# Fitting a nanobody to a Nocardioides CdiI domain protein

A binder at this site had to cover nonpolar side chains while also satisfying the carboxylates, hydroxyls and exposed backbone scattered among them. The site, a patch of helices and loops, belongs to a CdiI immunity protein domain-containing protein from unclassified Nocardioides. All complexes here were modeled, and the binding outcomes are predictions drawn from them, not measurements.

Target sequence: MIADEHPVLRTLLAAYLDQSVGEMSQAERIAEFVDTNDSSVVRQALADLDAVLSRPDPPTEEVQRLANHRLPDDTSTTAWLDSIRQAISTHSGVVEQSEPPGEGDGPRR

Starting nanobody: DVQLQESGGGLVQAGGSLRLSCAASGSISSFRMLGWWRQAPGKEREFVARILSSGIKALADSVKGRFTISIDSAENTLALQMNRLKPEDTAVYYCFAAESEEYWGQGTQVTVSS

The two are predicted to dock like this:
Amino acid sequence: MIADEHPVLRTLLAAYLDQSVGEMSQAERIAEFVDTNDSSVVRQALADLDAVLSRPDPPTEEVQRLANHRLPDDTSTTAWLDSIRQAISTHSGVVEQSEPPGEGDGPRR
Amino acid sequence: DVQLQESGGGLVQAGGSLRLSCAASGSISSFRMLGWWRQAPGKEREFVARILSSGIKALADSVKGRFTISIDSAENTLALQMNRLKPEDTAVYYCFAAESEEYWGQGTQVTVSS
């Protein structure tokens, strides 16, 4: 589960993406996380998200508790977590390590 | 509206292989999530495999090592390669795509005989 296996992701969800506090947009919260943490922490958050998103079932109830965010089903949870991953990657410039780096993250030809 | 159409289902003996394809009327690479679900008679629909726009893949434990999900961007199709099929894989298989809304195909029957 996230709390035991992915402490950086736990911090991202509970401290930055808690929907019950503040009036910052999700984009602003993600920018704050990326801008206030070392690149090693940002890379670990992406690795944690990759690990969670590679599982058959997302931890929907845990995500809802950590982020105080209503997610009605596993599809919504998976899509939301993936949108966070993509936003972190785009804002920080960190890309997936399984593909060669290029001038962008476009499809291979 | 997006339309999804599955193909490649049929009858196969246990141990055999099938390849399912799902064609989309729009660009398949534009979806946040693509996948396959299946429903056996009298059971709830269950997850089989998913691929996210980020490229991350997930498979149900019951099919890991036997099924592979992929996107063919040139053909604009989602594929499910099913190897070492078992009678318990018998189901209607549905293509699924999600963006802001969820889109489902009509399903294709896969029947695995012993």

Numbering is sequential along each chain and follows no antibody scheme. In the starting model, the binder's CDR2 supplied most of the interface, helped by Met33 of CDR1 and framework Phe47. Each candidate was built on and compared with the working design, meaning the best one so far.

## CDR2 hydrogen bonds and the base of CDR3

The first candidate combined R50K, S53I and S54D in CDR2, and it ranked worse. Binder Arg50 had hydrogen-bonded to the backbone of target Leu53 and Arg55, while binder Ser53 and Ser54 had bonded to target Gln86 and Asp82, respectively. No reliable pose emerged. Lysine's shorter reach, a lost hydroxyl or a new carboxylate facing Asp82 could each have contributed.

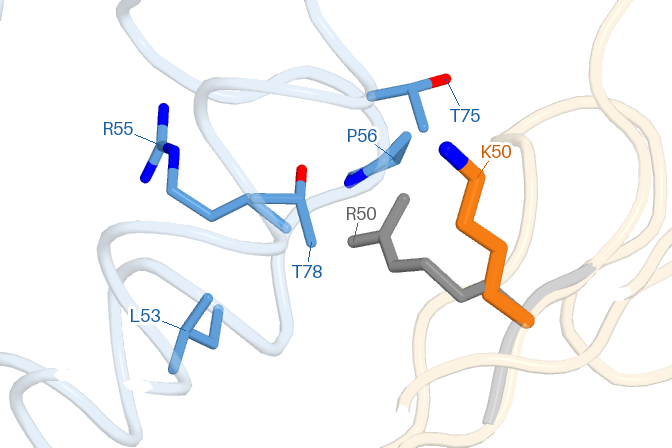
R50K is overlaid on the earlier pose, with the old side chain gray, the new one orange, and target Leu53, Arg55, Pro56, Thr75 and Thr78 blue. These views use one predicted model apiece and draw its polar contacts as dashes; the text counts only contacts that most of the models share.

With F96I, at the base of CDR3, computed binding went down. The binder's phenylalanine had only grazed target Thr75, and the mutant could not be placed with confidence. So faint a contact hardly explains the loss, though the ring may have supported neighboring binder residues.

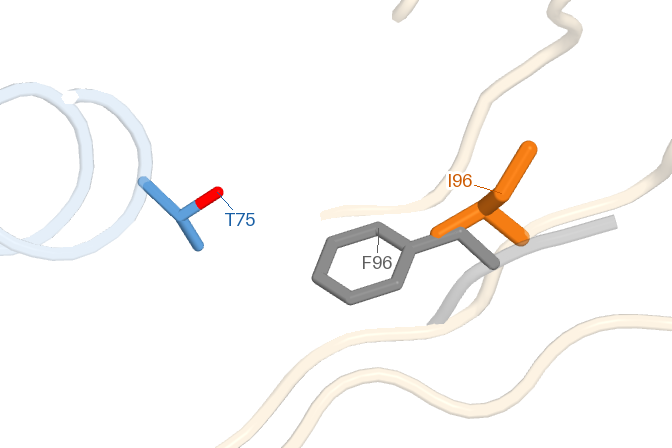
F96I is shown beside target Thr75.

F96Y, at the same position, left the ranking about level. Tyrosine brushed target Thr75 just as phenylalanine had. Taken with the isoleucine result, this suggested that the position preferred an aromatic ring and gained nothing from a hydroxyl. Phe96 was retained.

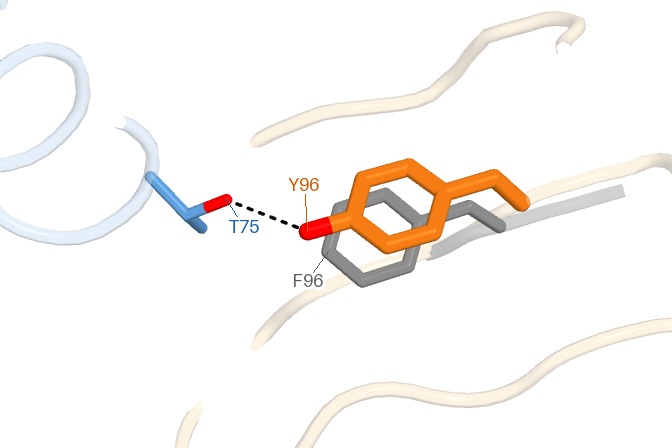
F96Y is shown beside target Thr75.

## CDR2 around the target's Leu53

The CDR2 mutations R50G, G55S and L59F were together disfavored by the calculation. Binder Gly55 had made no lasting contact, and Leu59 had just reached target Pro56. Removing the arginine and its hydrogen bonds was the obvious suspect, but a combined change with an uncertain pose could not establish that.

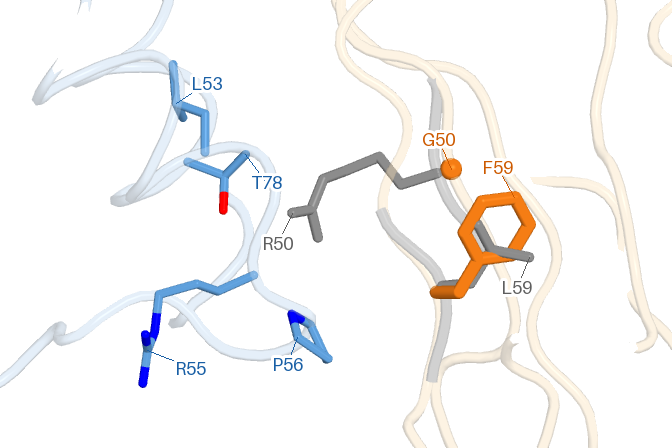
R50G and L59F are overlaid on the earlier pose near target Leu53, Arg55, Pro56 and Thr78.

A58S, also in CDR2, was predicted to bind worse. The binder's alanine had rested against target Ser54, and the serine version gave no dependable complex. A plausible reading is that the added hydroxyl lacked room, or shed water without finding a hydrogen-bond partner.

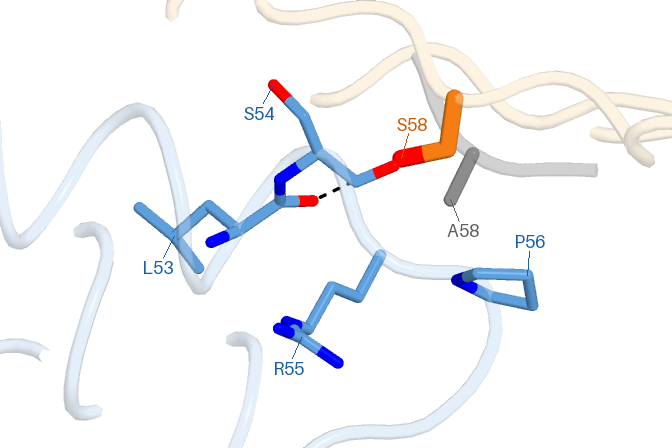
A58S appears with target Leu53, Ser54, Arg55 and Pro56.

R50G on its own ranked worse. Besides bonding to the backbone of target Leu53 and Arg55, the arginine had lain against target Thr78. The mutant's pose was unresolved, but this comparison isolated Arg50. Its long side chain and guanidinium donors probably suited backbone carbonyls that glycine could not reach.

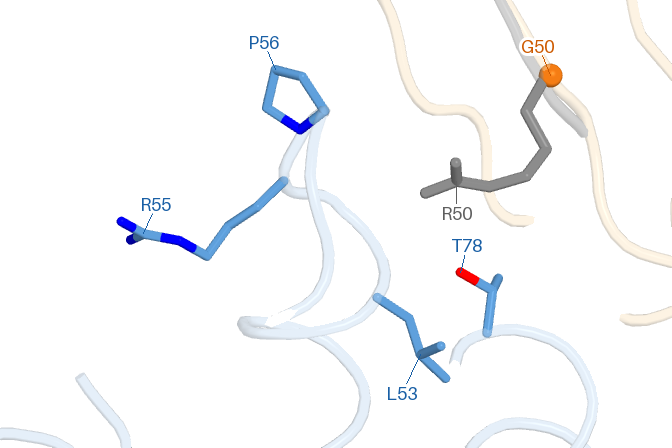
R50G is overlaid on the earlier pose near target Leu53, Arg55, Pro56 and Thr78.

When L52M, S54D and I56K entered CDR2 together, computed binding fell. Binder Leu52 had packed against target Leu53, Thr78 and Asp82, and binder Ile56 against target Asp50, Leu53, Ser54 and Arg85. The new contacts could not be trusted. Like charges may have hurt, with the lysine near Arg85 and the aspartate near Asp82, but neither was tested alone.

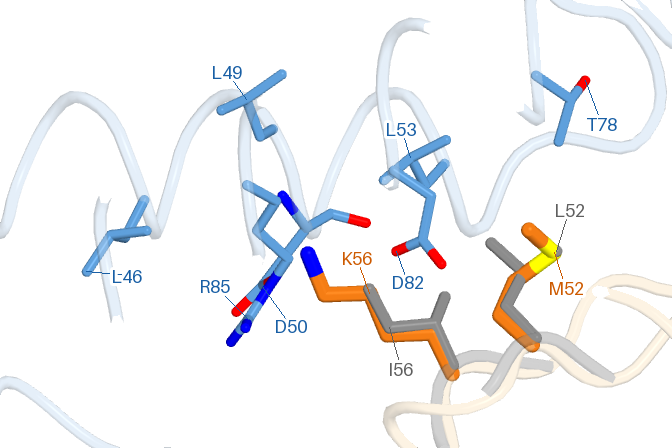
I56K and L52M are overlaid on the earlier pose among target residues including Asp50, Leu53, Thr78, Asp82 and Arg85.

## CDR3 and the helix bearing the target's Asp82

A98L in CDR3 ranked far better and became the working design. Alanine had made no steady contact, whereas leucine lightly touched target Thr75 and Ala79. A longer nonpolar side chain could cover the methyl groups on that helix face. Those touches were slight for so large a gain, so leucine may also have steadied the binder's own loop.

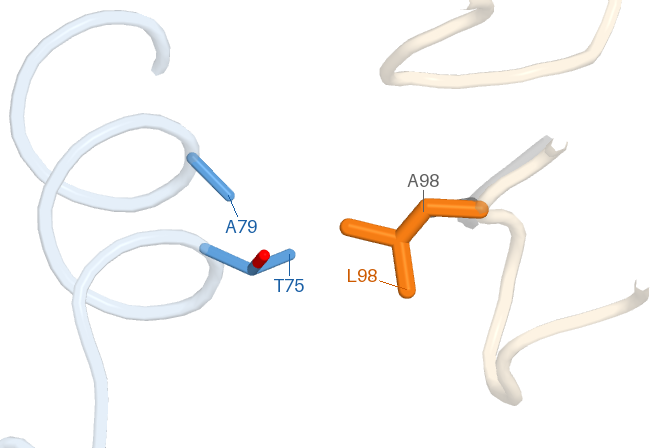
A98L is shown with target Thr75 and Ala79.

The next candidate added S30D in CDR1 with S53G and I56V in CDR2, and it was predicted to bind better. Binder position 30 had no stable contact before or after. Ser53 had hydrogen-bonded to target Asp82 and Gln86; Gly53 bonded to Asp82 through its backbone, and binder Ser54 gained a backbone bond to it too. The smaller Val56 stayed against target Leu53 and Arg85 but lost Asp50 and Ser54 in this model, while binder Phe96 lost its packing on target Thr75.

Glycine may have helped the turn point its backbone NH groups at the carboxylate, although no mutation could be credited separately. All three were carried forward.

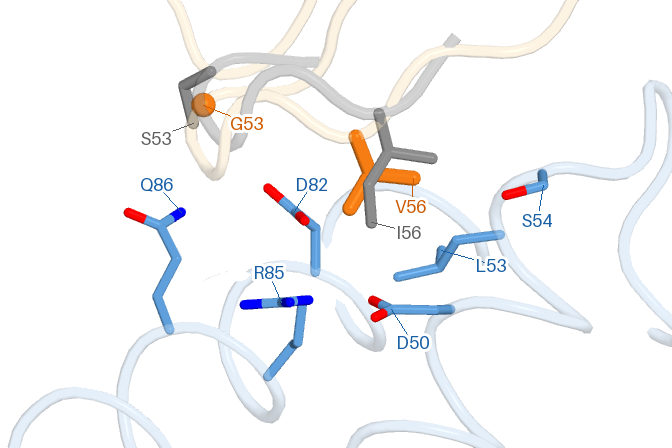
I56V and S53G appear with target Asp50, Leu53, Ser54, Asp82, Arg85 and Gln86.

S100D in CDR3 raised computed binding and joined the working design. Neither serine nor aspartate touched the target consistently, so the contacts did not explain the gain. An effect on loop conformation was one possibility.

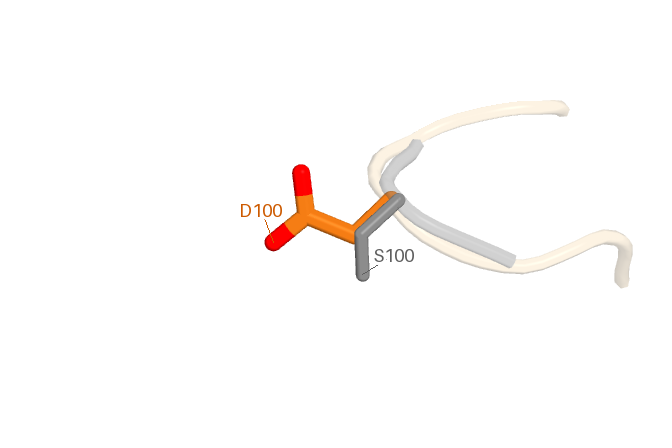
S100D is shown with no target residue near enough to draw.

## Along CDR2, from strand to turn

A58I in CDR2 ranked far worse. Alanine had sat against target Ser54, and no convincing pose was found with isoleucine. Since serine had also been disfavored here, the simplest inference was a tight space that suited a methyl group and tolerated branched bulk especially poorly.

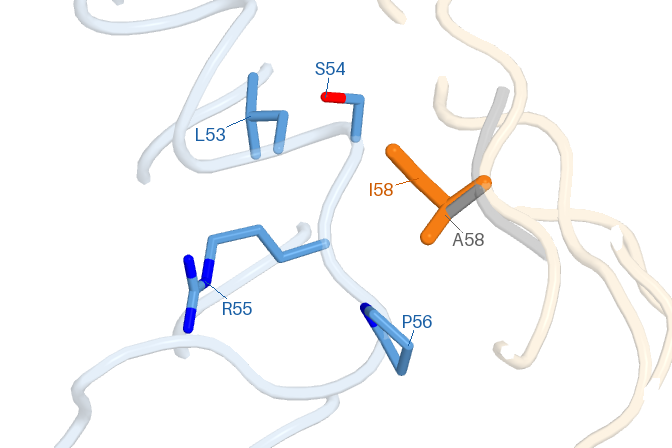
A58I is overlaid on the earlier pose beside target Leu53, Ser54, Arg55 and Pro56.

Combining G53E and L59A in CDR2 with E102M in CDR3 sent computed binding sharply down. Binder Gly53 had bonded to target Asp82, Leu59 had skimmed target Pro56, and Glu102 had sat near the like charge of target Asp73. The resulting pose was uncertain. Any relief from removing that repulsion may have been outweighed by putting a new glutamate beside Asp82.

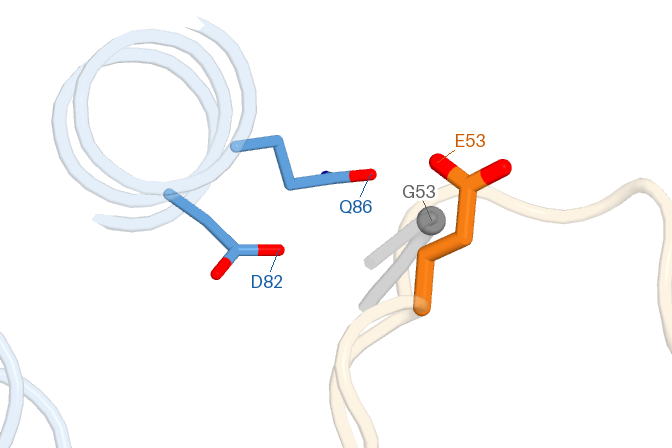
G53E is shown with target Asp82 and Gln86.

K57H in CDR2 was neither favored nor disfavored. Lysine had made glancing contact with target Leu53 and Ser54. Histidine kept these and, in a shifted pose, also brushed target Pro101. Such marginal contacts apparently mattered little, and the working design kept Lys57.

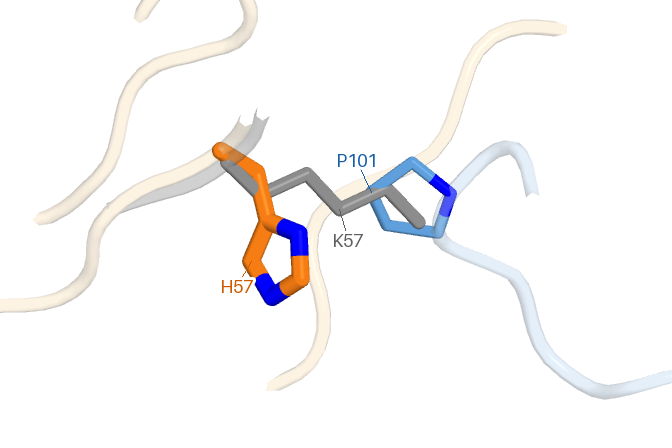
K57H is shown near target Pro101, with the old binder overlaid on the new pose.

G53R, in the CDR2 turn, was predicted to bind worse. Arginine lay against target Gln86, but the backbone hydrogen bond that glycine had made to target Asp82 was gone. Although a positive residue near a carboxylate looks attractive, backbone geometry seemed to matter more here than charge.

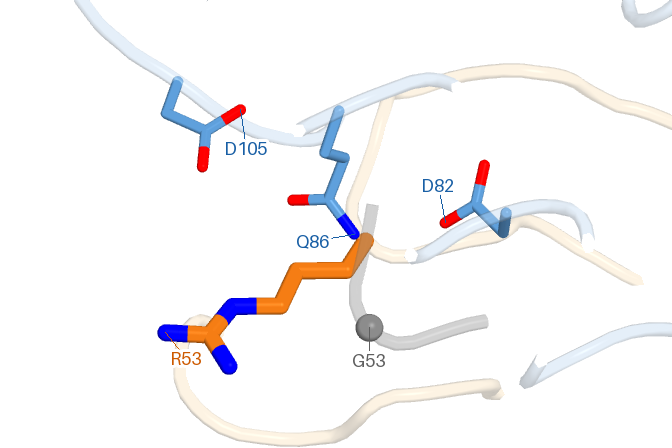
G53R appears with target Asp82, Gln86 and Asp105.

A candidate carrying M33Q in CDR1 with L52R and G53H in CDR2 was strongly disfavored. Binder Met33 had covered target Thr75 and Thr78, and Leu52 had nestled among target Leu53, Thr78 and Asp82. No trustworthy arrangement remained. Polar replacements probably spoiled this packing, and histidine may have disturbed the turn's bond to Asp82, but the effects could not be separated.

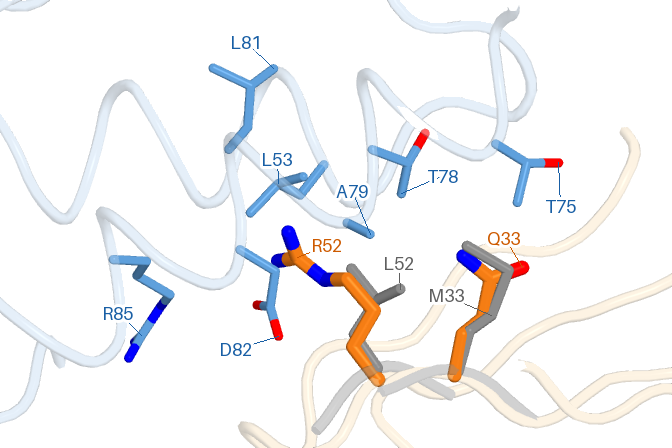
L52R and M33Q are overlaid on the earlier pose among target residues including Leu53, Thr75, Thr78 and Asp82.

V56I restored the original CDR2 residue and ranked about the same. In this comparison valine packed against target Leu53, Ser54 and Arg85, and isoleucine against target Asp50 and Leu53. Either branched side chain seemed adequate to cover Leu53, which suggested that I56V had contributed little to the earlier combined gain. Val56 stayed.

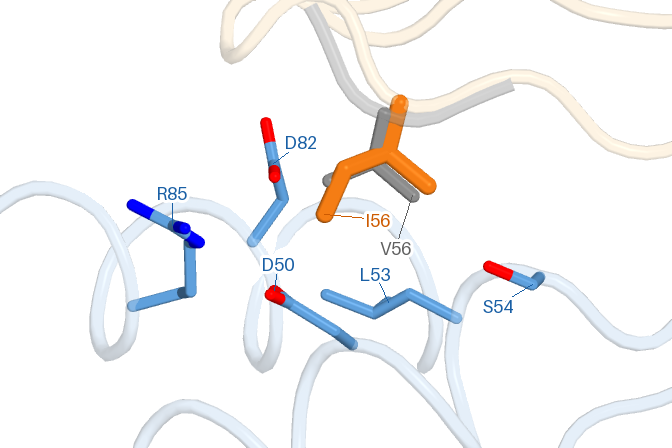
V56I appears with target Asp50, Leu53, Ser54, Asp82 and Arg85.

With G53A in CDR2, computed binding was essentially unchanged. Alanine preserved the backbone hydrogen bond to target Asp82 that arginine had lost. The turn therefore appeared to need a small residue, though not strictly glycine. Gly53 was kept.

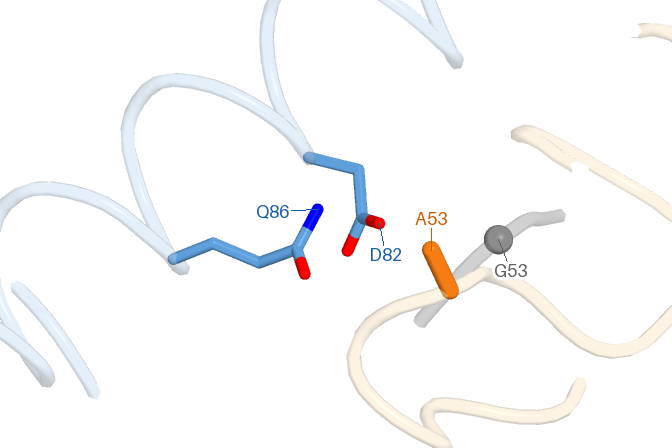
G53A is shown with target Asp82 and Gln86.

## The interface as a whole

The best design overall carried S30D, S53G, I56V, A98L and S100D. It ranked far better than the starting nanobody, and its interface was predicted with confidence.

Final sequence: DVQLQESGGGLVQAGGSLRLSCAASGSISDFRMLGWWRQAPGKEREFVARILGSGVKALADSVKGRFTISIDSAENTLALQMNRLKPEDTAVYYCFALEDEEYWGQGTQVTVSS

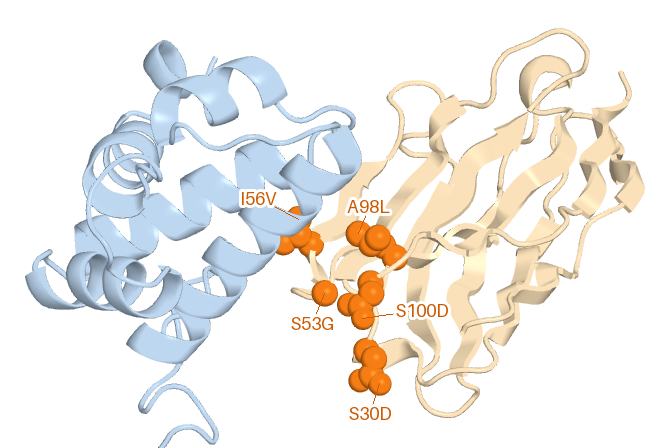
The whole final complex is shown with the target pale blue, the binder pale orange, and side chains that differ from the start as orange spheres.

The predictions favored a binder anchored by CDR2 hydrogen bonds. Binder Arg50 reached the backbone of target Leu53, Arg55 and Pro56 in the final model. Glycine or alanine at binder position 53 offered its backbone to target Asp82, which binder Ser54 held through both backbone and side chain.

Nonpolar packing surrounded those bonds, with binder Met33 and Leu52 over target Thr78, Phe47 on target Pro56, and valine or isoleucine at position 56 on target Leu53. The calculation also favored alanine at binder position 58, an aromatic ring at 96 (back against target Thr75 in the final model), leucine at 98 and, for unexplained reasons, aspartate at 100.

The binder changes to avoid, by these predictions, were removing Arg50, enlarging Ala58, replacing the ring at 96 with isoleucine, and putting a bulky residue at 53. Glutamine at 33 and charged residues at 52, 54 or 56 also looked unfavorable, although that evidence came only from combined mutations.